The target is large ribosomal subunit protein eL31.

Target sequence: MPENNQKVEPKEEEVKIRELTINIRDKVLKAPLNRRAKKAIKSLRETIERIIKGKKVKISARLNEFVWSRGIKKPPTKISVKIIEKENEAYVDINK

Starting binder sequence: MREHFERVKRRIDEEFPDYSPQEKVDILTDFKESLIETMEMSPEEFRDLERAHREVSEEILNQ

Predicted structure:
């Protein structure tokens, strides 16, 4: 009798890679000076969520620190990012 | 994680020299919350984050 031996293959997850430059200046300027770096990260995540629609956006530690270390009162407001999009989530890092 | 918090502490000291230690810790706490809200972290990474925040905050409060 032949063996019924089905291999279970893991699902391949399709990924897309995008490179974008995101401008968040108008949003950052609405926050008080001591909160602008926090606002920058929040605004960056929200903007990317709007662009890629329906995916949870996660930001790398490297990108978080890039924003916070460049200035708390005057964080970067035009940021080049690399986005790795998966089915239900997206991972965002600085694009140098 | 400790290195990130130390760099942010240096920036806080540079940009807000007249803030009280507690006001500086409040900004450092904003950095911790930005990481928690936006990053994916294992339980071990979360514990390292909390330790780093606590240690650097204690250094600020002892100034």
């Amino acid at each position: 009798m032949p063996e019924n031996n089905q291999k279970v293959e893991p699902k391949e997850e399709e990924v897309k890679i995008r490179e974008l430059t995101i401008n968040i200046r108008d949003k950052v300027l609405k926050a008080p000076l001591n909160r602008r770096a926090k606002k920058a990260i929040k605004s960056l995540r929200e903007t990317i969520e709007r662009i890629i629609k329906g995916k949870k956006v996660k930001i790398s530690a490297r990108l978080n620190e890039f924003v916070w270390s460049r200035g708390i009162k005057k964080p970067p407001t035009k940021i080049s990012v690399k986005i790795i999009e998966k089915e239900n989530e997206a991972y965002v890092d600085i694009n140098k | 994680m400790r290195e990130h918090f130390e760099r942010v502490k240096r920036r806080i000291d540079e940009e807000f020299p007249d803030y009280s230690p507690q006001e500086k810790v409040d900004i450092l706490t904003d950095f911790k919350e930005s990481l928690i809200e936006t990053m994916e972290m294992s339980p071990e990474e979360f514990r390292d984050l909390e330790r780093a925040h606590r240690e650097v905050s204690e250094e600020i409060l002892n100034q």

Every structure and binding outcome described here comes from computation rather than experiment.

## Trial 1: E3H, I27M, M39F

In the starting binder, our first template, E3 has no lasting target contact. I27 in helix 2 rests against target W68 and I72, and loop residue M39 against target S60 and A61. The variant is predicted to bind less tightly than the template.

M27 trades target W68 for N34, F39 loses target A61, and binder E33 loses its salt bridge to target K38. Poorer packing may be responsible, but no mutation can be singled out.

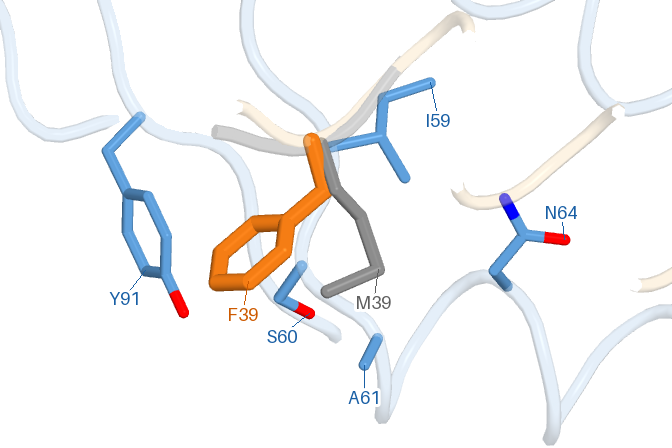
M39F near target S60, A61 and N64, with the old side chain gray, the new one orange and target residues blue. These views use one predicted model apiece and draw its polar contacts as dashes; some don't hold up in repeat predictions, and the text doesn't count them.

## Trial 2: F31I, E37R, E40Q

In helix 2, F31 leans on target W68 and E37 grazes target R45. Loop residue E40 touches target K58, near the similarly charged E89. The computed effect is unfavorable for binding.

I31 still meets target W68, while R37 and Q40 only brush the surface. The salt bridge from E33 to target K38 disappears, which may contribute.

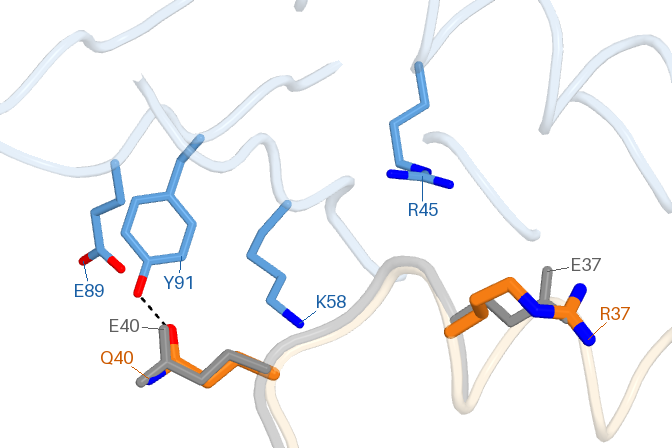
E40Q and E37R beside target R45, K58, E89 and Y91.

## Trial 3: R7G

R7 in helix 1 forms a salt bridge with target E65. Checked in silico, the mutation looks like a wash, and the template stays.

Glycine gives up the contact, suggesting that this charge pair adds little.

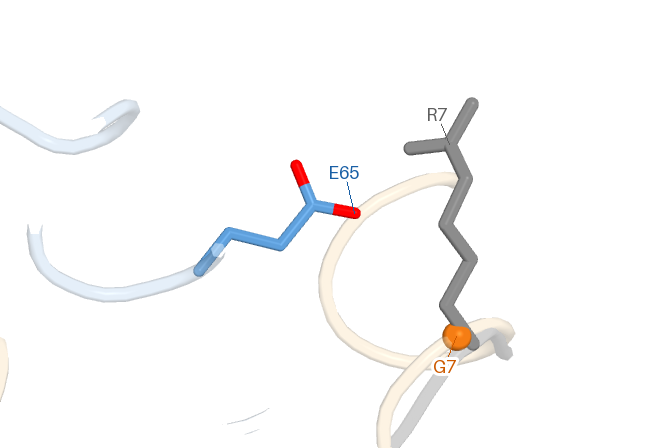
R7G beside target E65.

## Trial 4: E37W, T38K, E40Q

E37 skims target R45, and E40 touches target K58. T38 in helix 2 nestles against target I41 and I59, hydrogen bonds to target N64, and pairs its backbone with that of I59. Together, the mutations are predicted to weaken binding greatly.

The variant cannot be placed reliably on the target, so its contacts are unknown. A long, charged lysine may fit threonine's site badly, though it is never tested alone.

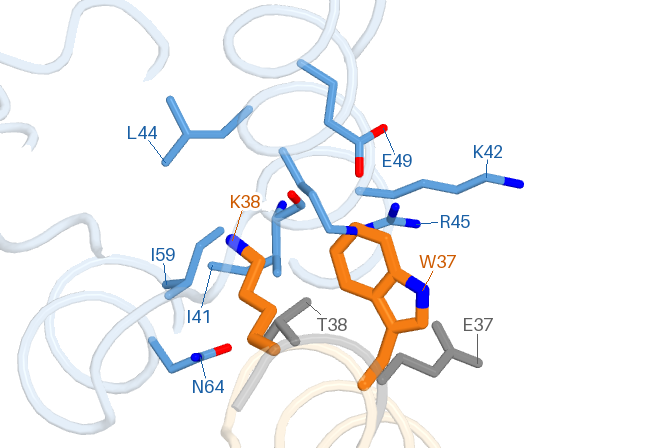
T38K and E37W laid onto the template's pose, near target I41, R45, I59 and N64.

## Trial 5: I12E, F16M, E33L

I12 in helix 1 touches target I72, loop residue F16 covers target N34, I72 and K73, and E33 in helix 2 pairs with target K38. These mutations are expected to make binding much weaker.

E12 hardly reaches target I72, M16 loses target N34, and L33 cannot form a salt bridge. A new charge and a missing ring beside a hydrophobic target residue plausibly account for part of the loss.

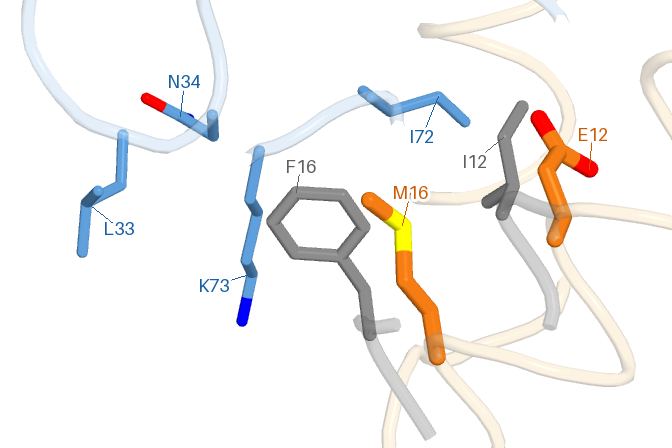
F16M and I12E near target N34, I72 and K73.

## Trial 6: S34T

S34 in helix 2 lies against target W68. The S34T variant is predicted to bind more tightly and becomes the template.

T34 now rests on target I41, and binder E37 gains a backbone hydrogen bond to target R45. Threonine keeps the hydroxyl and adds a methyl group, which probably suits the nonpolar isoleucine.

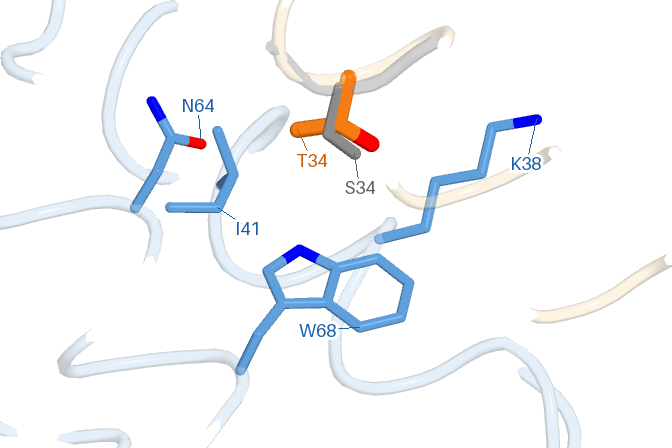
S34T among target K38, I41, N64 and W68.

## Trial 7: D13L

D13 in helix 1 makes no sustained target contact. The modelled effect is neutral for binding, so the mutation is set aside.

L13 also stays off the target. Binder I12 and M39 pick up contacts with target I72 and S60, respectively, without evident benefit.

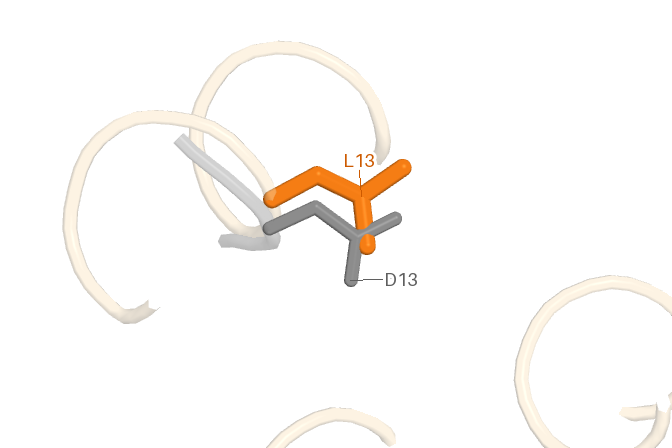
D13L, with no target residue close enough to draw.

## Trial 8: E15L, E37L, M39E

E15 in helix 1 lies on target G71 and I72 and hydrogen bonds to the target backbone at I72 and K73. The backbone of E37 bonds to target R45, and M39 touches target A61. In silico, this looks like a large downgrade.

L15 keeps its own backbone bond to target K73, but its side chain cannot hydrogen bond. L37 shifts to target K42, E39 only grazes target I59, and binder H4 and L35 lose contacts. The damage may therefore be spread across the interface.

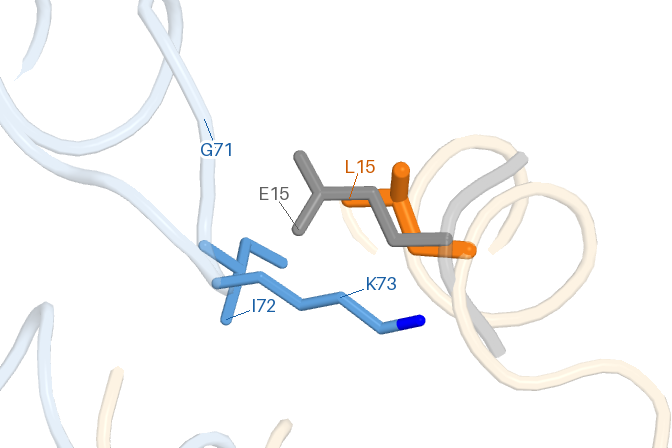
E15L beside target G71, I72 and K73.

## Trial 9: E15D, E33R, E40I

E15 holds the target loop from G71 to K73, E33 pairs with target K38, and E40 sits near target E89. The combination weakens predicted binding.

The shorter D15 preserves the hydrogen bonds but leans on target K73 instead of G71 and I72. R33 loses the salt bridge, and I40 meets target K58. Shorter reach at 15 or charge reversal at 33 could explain the decline.

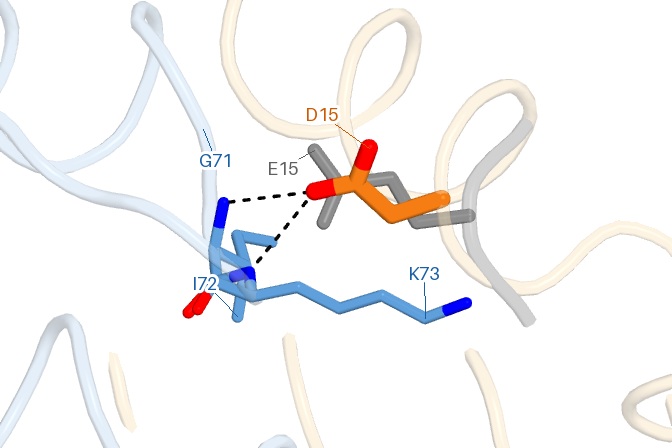
E15D beside target G71, I72 and K73.

## Trial 10: F16L, E37M, E40V

F16 spans target N34, I72 and K73, E37 bonds through its backbone to target R45, and E40 neighbors target E89. Adding these mutations is expected to make binding far weaker.

M37 keeps its bond and adds packing against target K42 and R45, and V40 touches target K58. L16, however, retains only target K73, making the lost aromatic ring a likely but unproven cause.

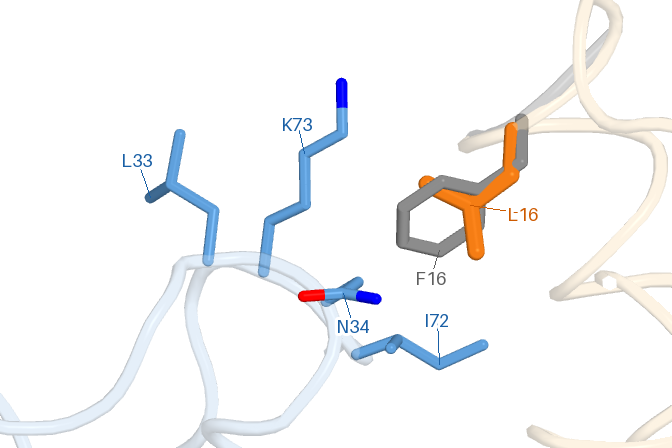
F16L near target N34, I72 and K73.

## Trial 11: R10E

R10 in helix 1 has no regular partner on the target. The variant is predicted to bind about as tightly as the template and is not kept.

E10 finds no partner either, which probably explains why reversing the charge is tolerated.

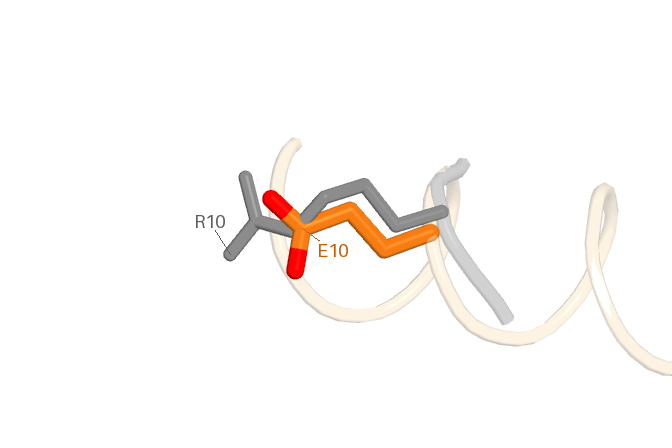
R10E, with no target residue near enough to show.

## Trial 12: E6R, E14A, E40D

E6 and E14 in helix 1 lack stable target contacts, while E40 lies near target E89. The computed effect is neutral, and the template stands.

R6 and A14 remain out of contact. D40 touches target K58 and keeps a negative charge near target E89, so the two acids appear roughly interchangeable here.

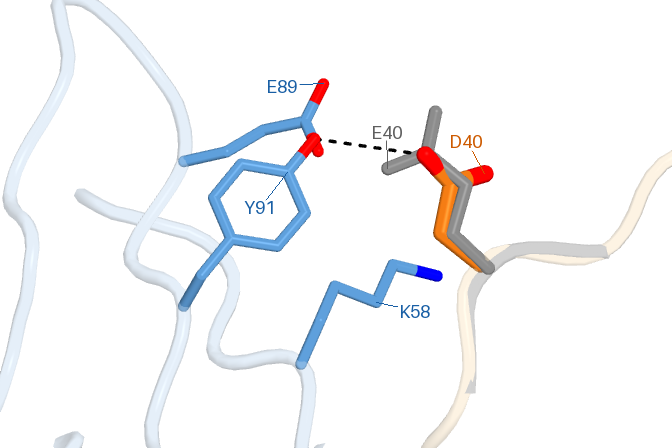
E40D beside target K58, E89 and Y91.

## Trial 13: D13L, E14A, E45I

The binder's D13 and E14 in helix 1 and E45 in helix 3 make no lasting target contact. Checked in silico, the set looks like an upgrade, and all three mutations join S34T in the template.

The new side chains also stay off the target, so direct contacts do not explain the gain. Elsewhere, H4, I12 and F31 gain packing on target A61, I72 and N64, respectively, while Y19 and T38 lose packing on target N34 and I59. Removing three negative charges may act indirectly. D13L and E14A each appear in an earlier neutral trial, but E45I is never isolated, so credit belongs to the set.

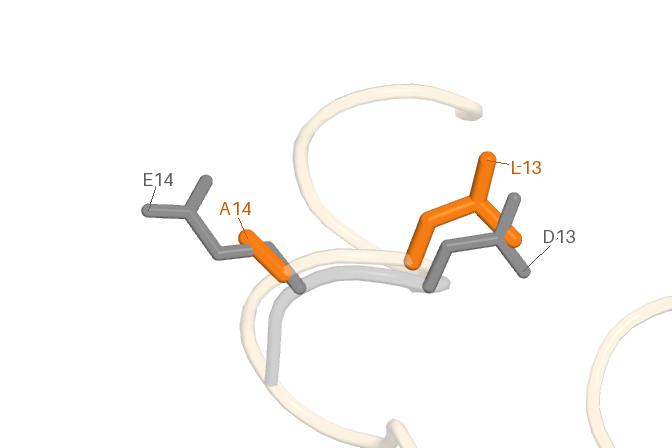
D13L and E14A, with no target residue within drawing range.

## Trial 14: R11I, D30I, T34N

R11 in helix 1 lies along target S69, G71 and I72 and hydrogen bonds to the S69 backbone. D30 in helix 2 touches target W68 and forms a salt bridge with target K38, while T34 meets target I41. The mutations weaken modelled binding.

Both isoleucines preserve the packing but forfeit the polar bonds. The new asparagine keeps target I41 and adds a hydrogen bond to target W68, apparently without making up the difference.

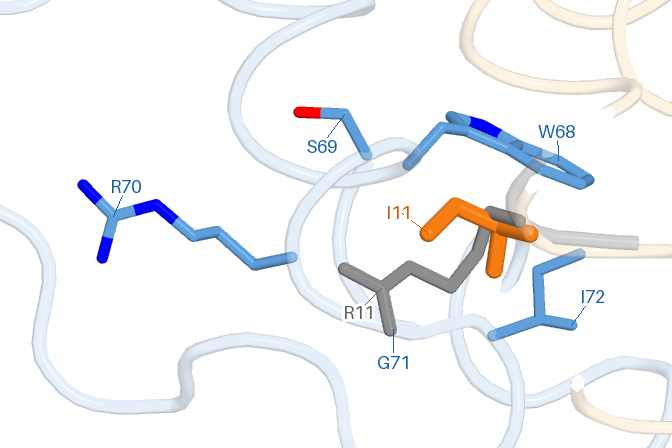
R11I beside the target stretch from W68 to I72.

## Trial 15: E40W

E40 now rests on target Y91, still close to target E89. This mutation is expected to make binding weaker.

W40 keeps the tyrosine contact and removes the like-charge pairing, so the contacts leave the result unexplained. Tryptophan may be too bulky for this loop.

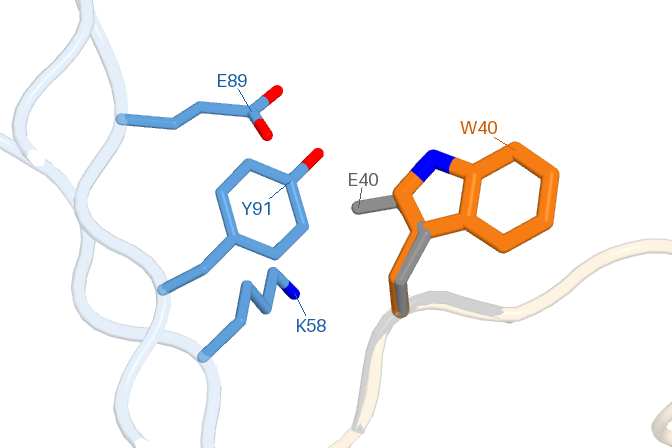
E40W beside target K58, E89 and Y91.

## Trial 16: R11I, E15S, E40M

R11 hydrogen bonds to the target backbone at S69, E15 does so at I72 and K73, and E40 touches target Y91. The variant is predicted to bind far less tightly than the template.

I11 and M40 retain their packing, but I11 loses the hydrogen bond, and S15 keeps only its own backbone bond to target K73. Losing both side-chain holds on the target backbone is the likely cost.

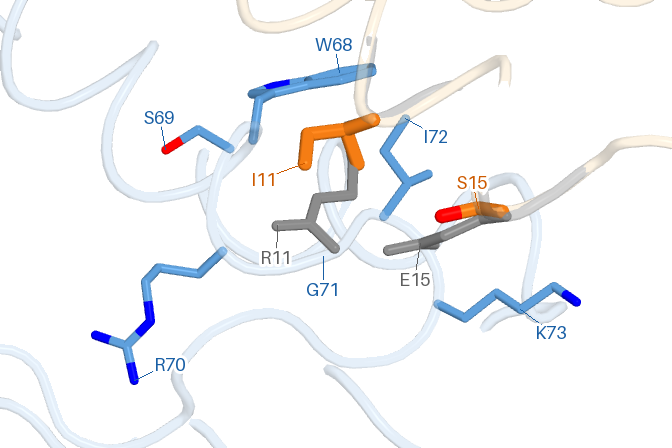
R11I and E15S along the target stretch from W68 to K73.

## What the predictions favor

The best design overall comes from trial 13 and carries D13L, E14A, S34T and E45I. It is predicted to bind better than the starting binder, with a confidently modelled interface.

Final binder sequence: MREHFERVKRRILAEFPDYSPQEKVDILTDFKETLIETMEMSPEIFRDLERAHREVSEEILNQ

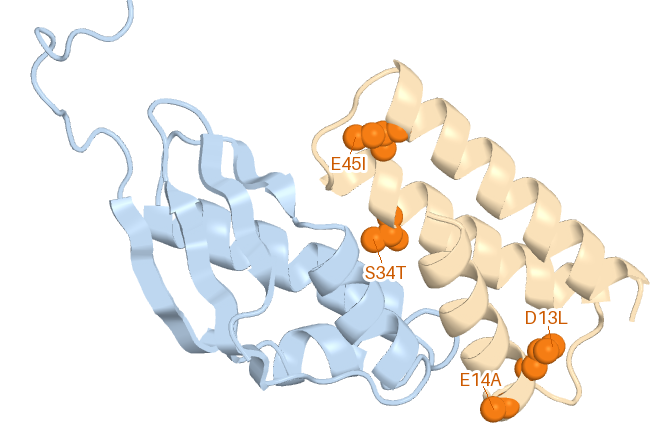
The final complex, with the target pale blue, the binder pale orange and side chains that differ from the start as orange spheres.

At the target's G71 to K73 loop and nearby S69, the predictions favor long, hydrogen-bonding side chains at binder positions 11 and 15, supported by hydrophobic I12 and aromatic F16. Along helix 2, they favor acidic D30 facing target K38, F31 against target W68, and compact threonines at 34 and 38 against target I41. Of these preferences, only threonine at 34 is isolated by a single mutation; the rest are inferred from contacts and combined changes.

In the following loop, the favored designs keep methionine at 39 and an acid at 40, despite nearby target E89. Positions 7 and 10 tolerate the changes tried, and nonpolar residues at 13, 14 and 45 help as a group. The predictions argue against tryptophan at 40, new charges at 12, 38 or 39, and giving up hydrogen bonds or salt bridges for hydrophobic packing alone.